# Editing a minibinder against bacterioferritin

The target was bacterioferritin from Planctomycetota.

Target sequence: MNAASSHTLTESQPIIDQLNEILKHEWTGVQQYSQAAFIVEGLMRELYAPKFQEDADESFGHAKLVGEKIAALGGVPTVLRNEVKQSRDVQELVENALAFESKAVEMYSAAIELAEEHADRSLVIFLEDILAQEQEGVDEYSKLLRQTPAKQGEVETATSRSAAA

Starting binder: MSPARLRRNKKRAAALLRKMIRDLERVLRELGPDPDVEDAIEYAREKLAEAESEEVDEPIPVGESGIAAYEEAMARLRAR

Backbone model:
């Protein structure tokens, strides 16, 4: 970002729009992970309630960083969110988490492409730091979902891996 | 995956598995021998060893079928 800034809000609008879609996604994550932490029951609660709460906190942390960046670019940080995916089934909660993190990776990658097109290296570095954290979430949830039960071993694990999410 | 995330996962998995083993051992004490419960304990012990191993470099997945066996055993105990 240049000191005198010859950029107008119009020139930055595509970047601001993408960052606002990301912020909306992160607001969604705060609620989705918090709700998942509240509702998970039984023995699996020992593992997943603290993990979901940690990821809700991470989504809030990312929302703060992205929201401040939007404001710095002259945009208005959104207060909106998307639909929160819900379930009482822990397997579905974890599947929803993987899908959420995978979408985040896609959205941050798109924002990085836009930042590169505008030669904004500091924005690229900022986004790459967050993208790395999102990729760690994808990697972890992917490994947690690795299925060994026989019933789904025919096609689902080979063709419906997280790449589609 | 970061080493910090892996350590937290392993710690949480170990806590879950220790509880699973304790509860299933209680089922055996109170309701008597049951091969399905014994198999579930063996599964949990194997996963616990993985969670405690520094050589295992991946999150410890606790499969849904293992949890289902645990929940069924606990339901039987509560019904008595």
């Amino acid at each position: 970002m240049n000191a005198a800034s010859s950029h107008t809000l119009t020139e930055s609008q595509p970047i601001i729009d993408q960052l606002n879609e990301i912020l909306k996604h992160e607001w969604t994550g705060v609620q989705q992970y918090s709700q998942a932490a509240f509702i998970v029951e039984g023995l699996m609660r020992e593992l997943y309630a603290p993990k979901f709460q940690e990821d809700a906190d991470e989504s809030f942390g990312h929302a703060k960083l992205v929201g401040e960046k939007i404001a710095a670019l002259g945009g208005v940080p959104t207060v909106l969110r998307n639909e929160v995916k819900q379930s009482r089934d822990v397997q579905e909660l974890v599947e929803n988490a993987l899908a959420f993190e995978s979408k985040a990776v896609e959205m941050y990658s798109a924002a990085i492409e836009l930042a590169e097109e505008h030669a904004d290296r500091s924005l690229v570095i900022f986004l790459e730091d967050i993208l790395a954290q999102e990729q760690e979430g994808v990697d972890e949830y992917s490994k947690l979902l690795r299925q060994t039960p026989a019933k789904q071993g025919e096609v689902e694990t080979a063709t419906s891996r997280s790449a589609a999410a | 995956m970061s080493p910090a995330r892996l350590r937290r996962n392993k710690k949480r998995a170990a806590a879950l598995l220790r509880k699973m083993i304790r509860d299933l051992e209680r089922v055996l004490r109170e309701l008597g021998p049951d091969p399905d419960v014994e198999d579930a304990i063996e599964y949990a012990r194997e996963k616990l060893a993985e969670a405690e191993s520094e050589e295992v470099d991946e999150p410890i997945p606790v499969g849904e079928s293992g949890i289902a066996a645990y929940e069924e055993a606990m339901a039987r105990l509560r019904a008595r």

All structures and changes in binding described here were computed rather than measured.

## Round 1: p.Arg5Glu + p.Glu58Met

The starting design was the first reference, meaning the best design so far. Its Arg5, in helix 1, formed salt bridges with target Asp55, Glu58, Glu136 and Glu140, while its own Glu58, in a loop, paired with target Arg146.

Much weaker binding was computed, with no reliable placement on the target. Putting a negative charge beside an acidic patch was a plausible cause, though both edits removed salt-bridge partners.

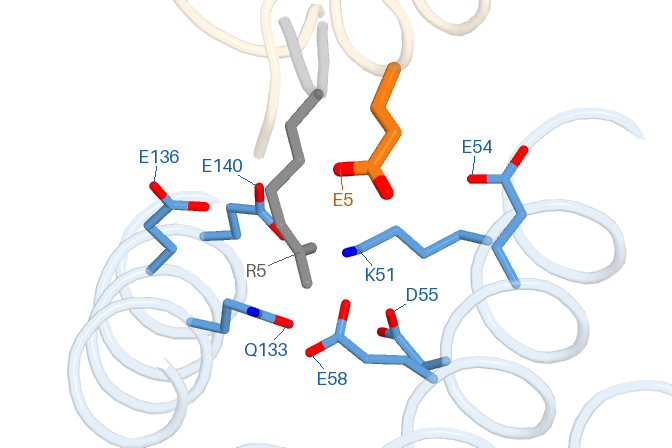
p.Arg5Glu, with the old side chain gray, the new one orange, and target residues including Asp55, Glu58, Glu136 and Glu140 blue. Here and below, any dashes link polar atoms that lie close in one sampled model; the text counts only contacts that most of the models share.

## Round 2: p.Ala13Leu + p.Pro59Lys

Binder Ala13 grazed target Leu47 from helix 1, and the loop residue Pro59 rested against target Glu140, Lys143 and Leu144.

Predicted binding was far lower, and the complex was poorly defined. Leucine may have crowded the helix contact, or the loop may have needed proline's rigidity.

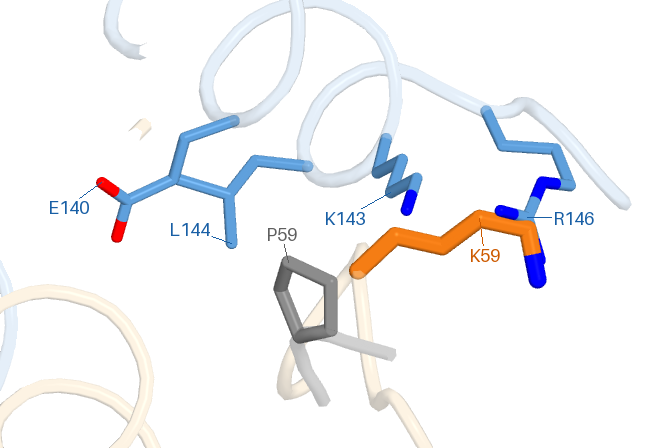
p.Pro59Lys, overlaid on the reference pose, with target Glu140, Lys143, Leu144 and Arg146.

## Round 3: p.Ala13Gly + p.Asp57Glu

Both binder residues made marginal contacts, Ala13 with target Leu47 and the loop's Asp57 with target Lys143.

Modelled binding trailed the reference badly, without a dependable pose. Such faint contacts did not explain the loss, although glycine can destabilize a helix.

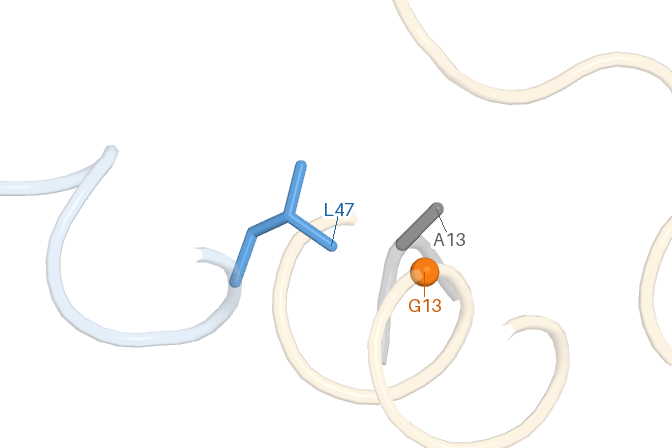
p.Ala13Gly beside target Leu47.

## Round 4: p.Asn9Phe

Asn9, in the binder's helix 1, only brushed target Leu47, Glu140 and Leu144.

The variant was predicted to perform better and became the reference. Phe9 packed against target Leu47, Tyr48, Lys51 and Leu144, probably covering a nonpolar patch that the small, polar asparagine had left open. The binder shifted, and its Arg5 exchanged salt bridges with target Glu136 and Glu140 for one with Glu54.

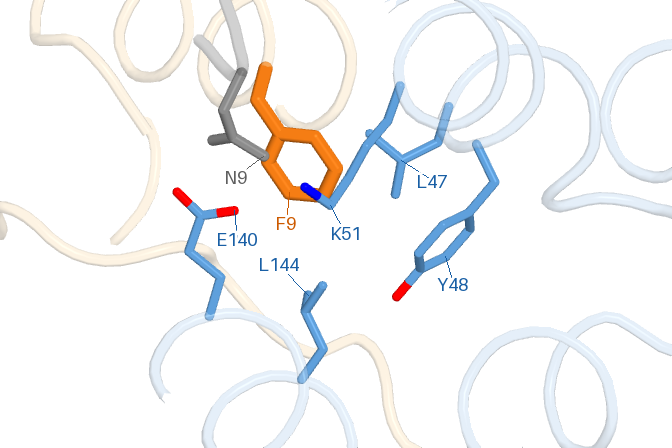
p.Asn9Phe with target Leu47, Tyr48, Lys51, Glu140 and Leu144.

## Round 5: p.Phe9Glu

Glutamate replaced the binder ring lying against target Leu47, Tyr48, Lys51 and Leu144.

This was likely a major setback, and no convincing pose emerged. Burying a carboxylate among leucines would be costly, even with a lysine nearby.

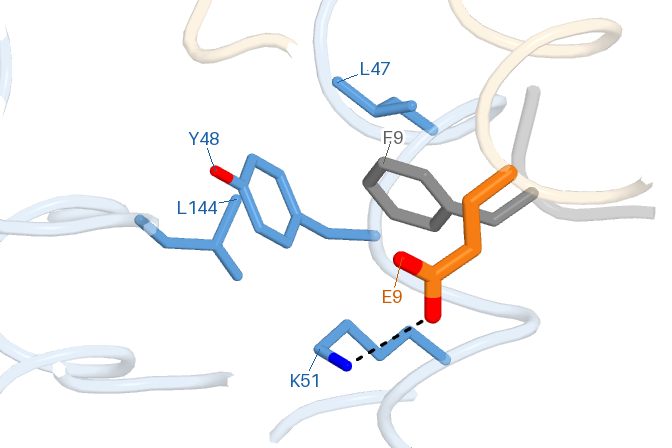
p.Phe9Glu with target Leu47, Tyr48, Lys51 and Leu144.

## Round 6: p.Phe9Leu

Leucine offered the same target patch a smaller, branched hydrophobic group in place of Phe9.

The calculation gave weaker binding. The binder moved, and Leu9 kept only target Lys51, suggesting that it lacked the reach to span the patch.

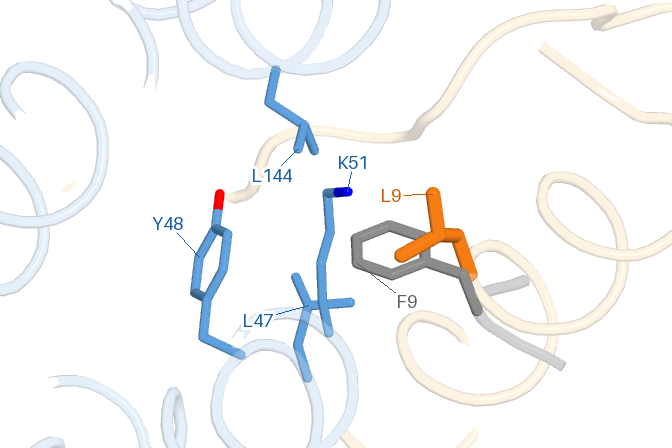
p.Phe9Leu with target Leu47, Tyr48, Lys51 and Leu144.

## Round 7: p.Phe9Met

A flexible methionine took over from the rigid binder ring between target Leu47 and Leu144.

Expected binding fell sharply, with no trustworthy placement. Hydrophobicity alone seemed insufficient, though why methionine fared worse than leucine was unclear.

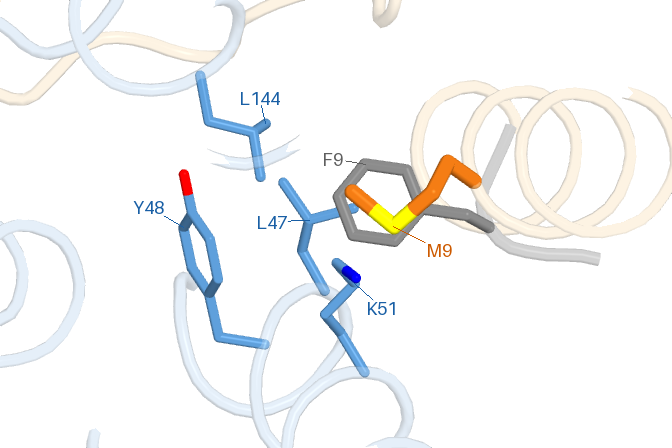
p.Phe9Met with target Leu47, Tyr48, Lys51 and Leu144.

## Round 8: p.Phe9Tyr

This edit added a hydroxyl to the binder ring that contacted target Leu47, Tyr48, Lys51 and Leu144.

Predicted binding fell short of the reference. Tyr9 held target Leu47 and Lys51 but lost Tyr48 and Leu144, perhaps because the polar tip fitted poorly there.

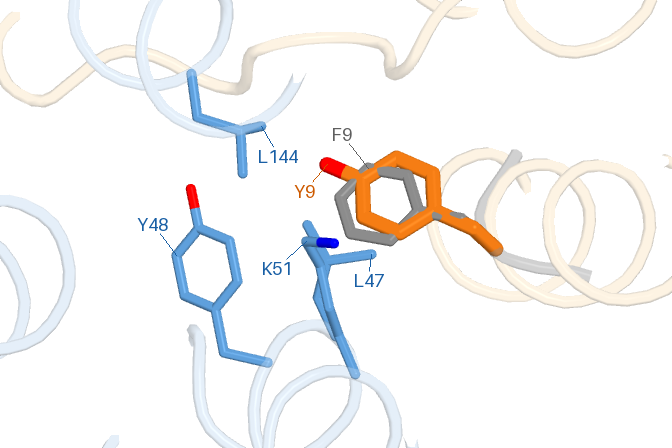
p.Phe9Tyr with target Leu47, Tyr48, Lys51 and Leu144.

## Round 9: p.Arg7Glu + p.Phe9Asn

Binder Arg7, in helix 1, had no lasting target contact, whereas Phe9 occupied the patch around target Leu47 and Leu144.

The variant performed worse in the model. The pose changed, and neither new residue engaged the target steadily. Losing the ring was the likelier cause, consistent with round 4.

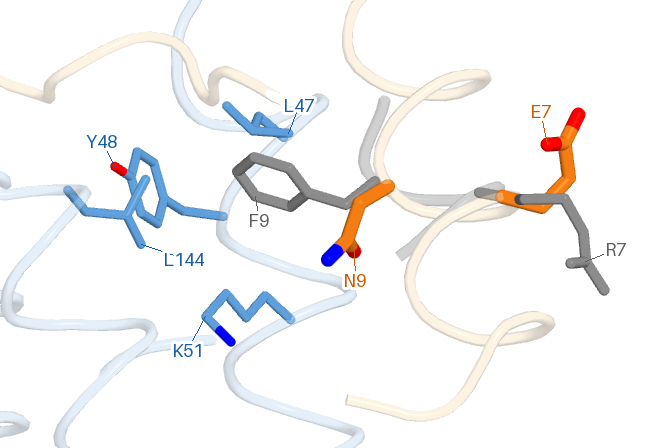
p.Arg7Glu + p.Phe9Asn, with target Leu47, Tyr48, Lys51 and Leu144.

## Round 10: p.Met20Ile + p.Glu64Lys

Binder Met20, in helix 1, leaned on target Leu43, and Glu64, in helix 3, skimmed target Gln91.

The pair was likely a wash and was not kept. Despite a shift in pose, Ile20 still met target Leu43, while Lys64 found no steady partner. Neither charge at position 64 appeared to contribute much.

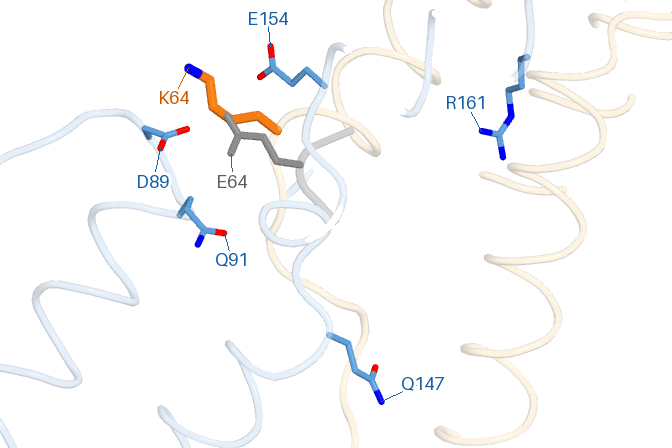
p.Glu64Lys with target residues including Asp89, Gln91 and Gln147.

## Round 11: p.Leu16Val

Leu16, in the binder's helix 1, packed against target Leu43, Met44 and Leu47.

Tighter binding was computed, making this the new reference. Val16 retained target Leu43 and Met44, while binder Ala13 gained packing with Leu47, Lys19 with Leu43, and Arg12 a salt bridge with Glu54. The smaller side chain may have let the helix settle better, although Phe9 lost target Tyr48.

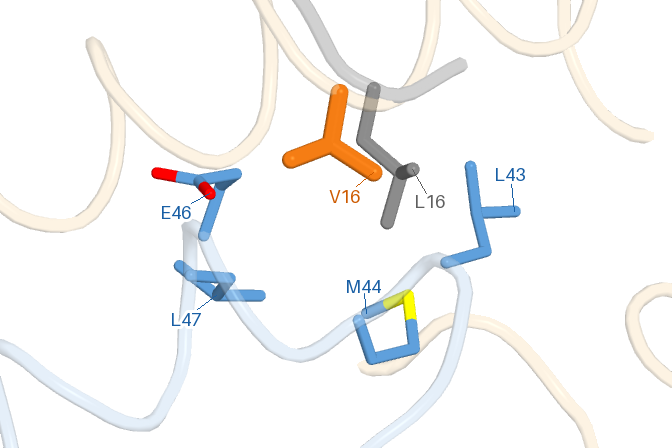
p.Leu16Val with target Leu43, Met44, Glu46 and Leu47.

## Round 12: p.Arg5Tyr

Binder Arg5 now formed salt bridges with target Glu54, Asp55 and Glu58, close to the like-charged Lys51.

Predicted binding was much lower. In a shifted pose, Tyr5 merely rested on target Glu54. A neutral ring apparently could not replace the charge pairing.

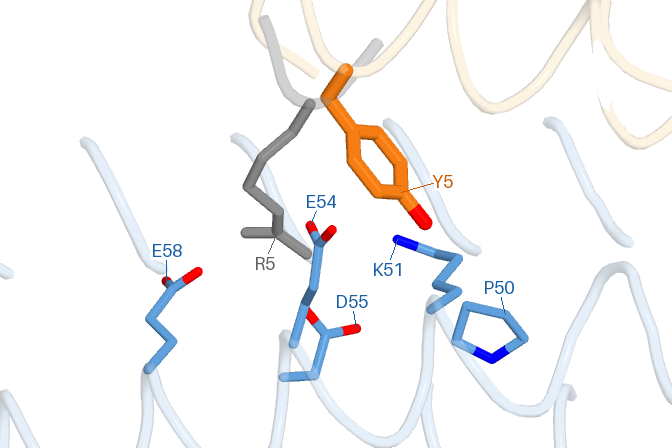
p.Arg5Tyr with target Pro50, Lys51, Glu54, Asp55 and Glu58.

## Round 13: p.Arg5Phe

Phenylalanine replaced the same binder arginine facing target Glu54, Asp55 and Glu58.

Modelled binding lagged far behind the reference. Phe5 packed on target Lys51 and Glu54, but the binder moved and its Arg12 lost target Leu47 and Glu54. Every replacement of Arg5 had removed its positive charge, the probable common problem.

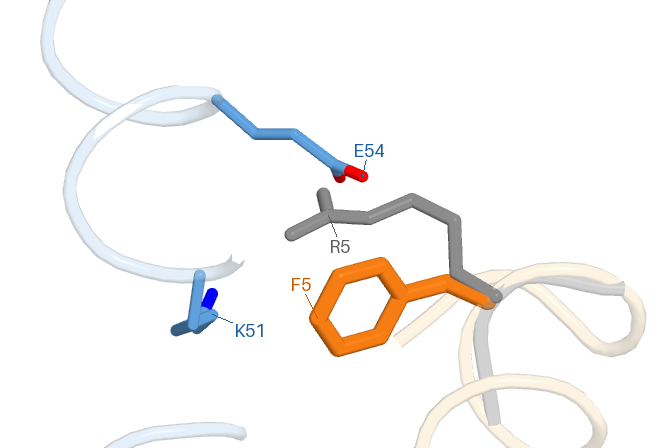
p.Arg5Phe with target Lys51 and Glu54, the old binder overlaid on the new pose.

## Round 14: p.Phe9Val

In the current reference, binder Phe9 contacted target Leu47, Lys51 and Leu144.

The valine variant was predicted to perform far worse, and its placement was uncertain. A short, branched side chain probably could not cover the surface that the flat ring did.

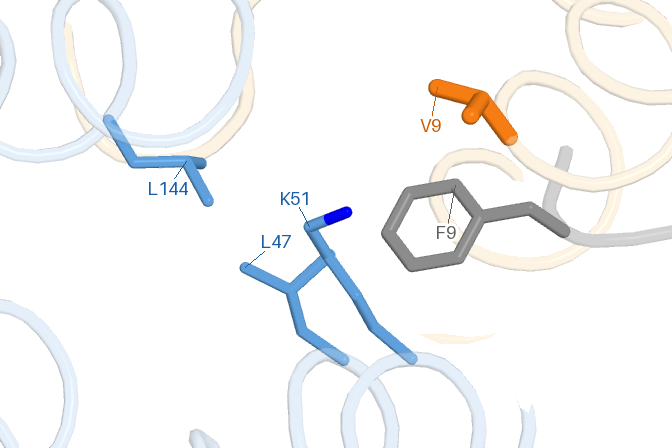
p.Phe9Val with target Leu47, Lys51 and Leu144.

## Round 15: p.Glu64Phe + p.Gly66Ala

In the binder's helix 3, Glu64 lightly touched target Gln147, and Gly66 had no consistent partner.

This was likely an improvement, and both edits entered the reference. The pose shifted, with Phe64 packing on target Val90, Gln91, Val94 and Leu145, a largely nonpolar surface suited to a ring. Ala66 made no steady contact but may have stabilized the helix, so the credit could not be divided.

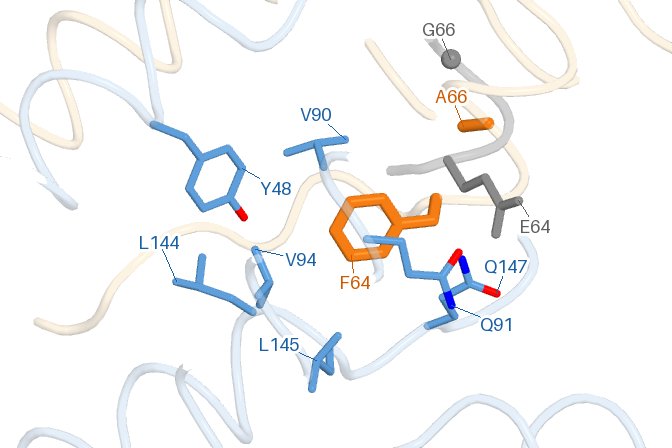
p.Glu64Phe + p.Gly66Ala, with target residues including Val90, Gln91, Val94 and Leu145.

## Round 16: p.Lys47Arg + p.Val62Thr

Binder Lys47, in helix 2, made no regular target contact, while the loop residue Val62 lay against target Met44.

The calculation gave tighter binding, and both edits were carried forward. Thr62 packed against and hydrogen-bonded to target Tyr48, and its backbone bonded to that of target Leu144. Binder Phe64 also reached Tyr48. Threonine, shaped like valine but bearing a hydroxyl, plausibly anchored the loop. Arg47 still had no steady partner, though its effect was not isolated.

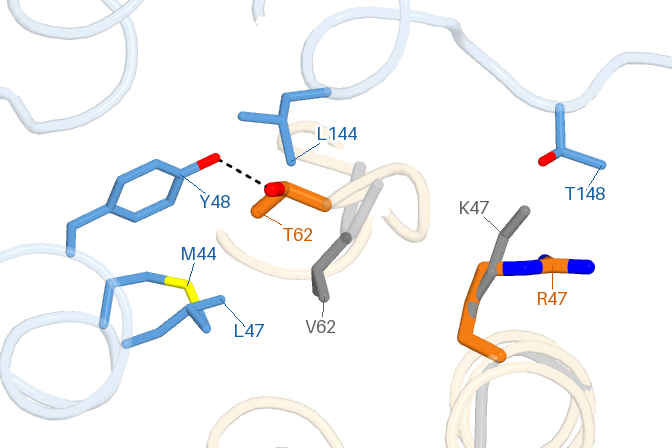
p.Lys47Arg + p.Val62Thr, with target residues including Met44, Tyr48 and Leu144.

## Round 17: p.Met20Gln + p.Ser65Gly

Binder Met20 rested on target Leu43, and Ser65, in helix 3, grazed target Gln147.

Predicted binding held steady, so the reference stayed. Gln20 and Gly65 preserved those contacts. Together with round 10, this suggested that position 20 was tolerant.

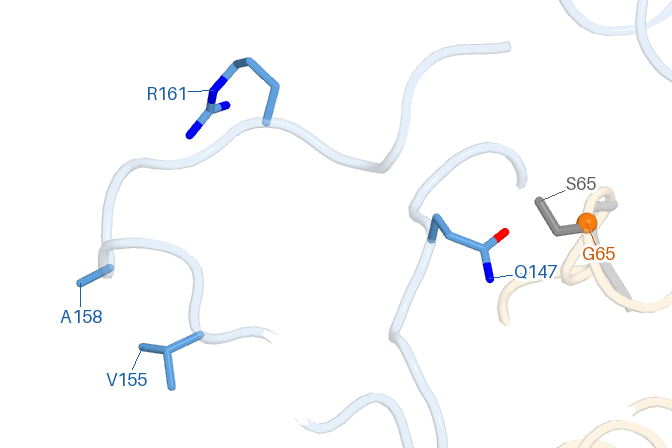
p.Ser65Gly with target Gln147, Val155, Ala158 and Arg161.

## Round 18: p.Asp39Tyr + p.Tyr70Leu

Binder Asp39, in helix 2, brushed target Lys151 and Gln152, while Tyr70, in helix 3, packed on target Leu43.

Modelled binding trailed the reference, and the edits were dropped. Tyr39 packed on target Pro149 and Ala150 and hydrogen-bonded to the Pro149 backbone, but Leu70 scarcely reached Leu43. Binder Arg12 also lost its salt bridge to target Glu54, and Phe64 lost target Tyr48. These losses may have outweighed the new contacts.

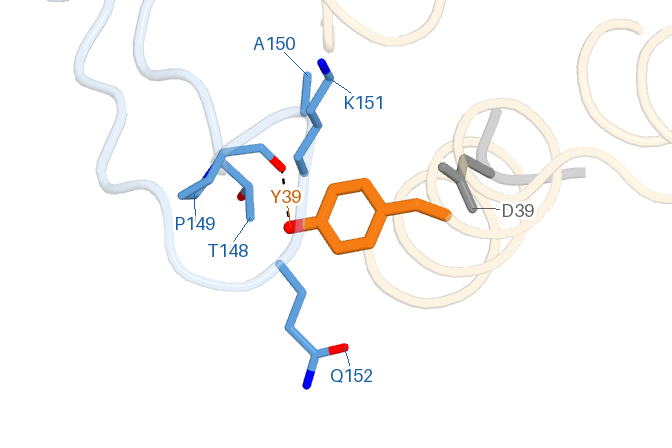
p.Asp39Tyr with target Thr148, Pro149, Ala150, Lys151 and Gln152.

## The resulting design

The best design came from round 16 and carried p.Asn9Phe + p.Leu16Val + p.Lys47Arg + p.Val62Thr + p.Glu64Phe + p.Gly66Ala. It was predicted to bind far better than the start, with a confidently modelled interface.

Final binder: MSPARLRRFKKRAAAVLRKMIRDLERVLRELGPDPDVEDAIEYARERLAEAESEEVDEPIPTGFSAIAAYEEAMARLRAR

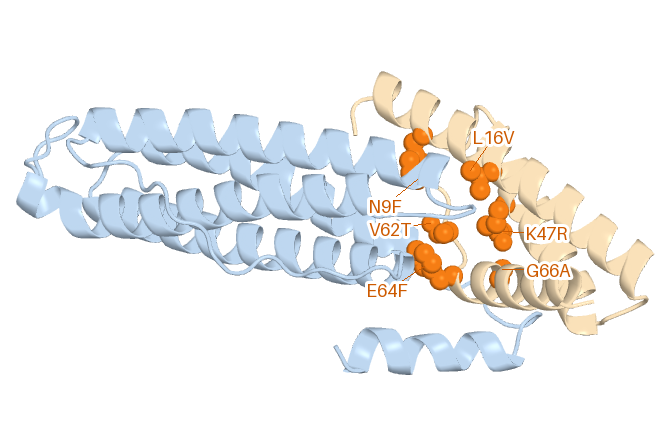
The final complex, with the target pale blue, the binder pale orange, and side chains that differ from the start as orange spheres.

## What the target wanted

Along binder helix 1, the predictions favored a positive arginine at position 5 facing target Glu54 and Glu58, phenylalanine at 9 against target Leu47, Lys51 and Leu144, and a compact valine at 16 beside target Leu43. Arg12, never edited, supplied a salt bridge to target Glu54.

Further along the binder, they favored threonine at 62, hydrogen-bonding to target Tyr48, and phenylalanine at 64, covering target Tyr48, Val90, Val94 and Leu145, though each arrived with a second edit. Position 20 appeared permissive.

The predictions argued against removing the positive charge at 5 and against every tested alternative to phenylalanine at 9, even tyrosine. More tentatively, since these were changed only in pairs, they favored keeping binder Ala13, Glu58, Pro59 and Tyr70.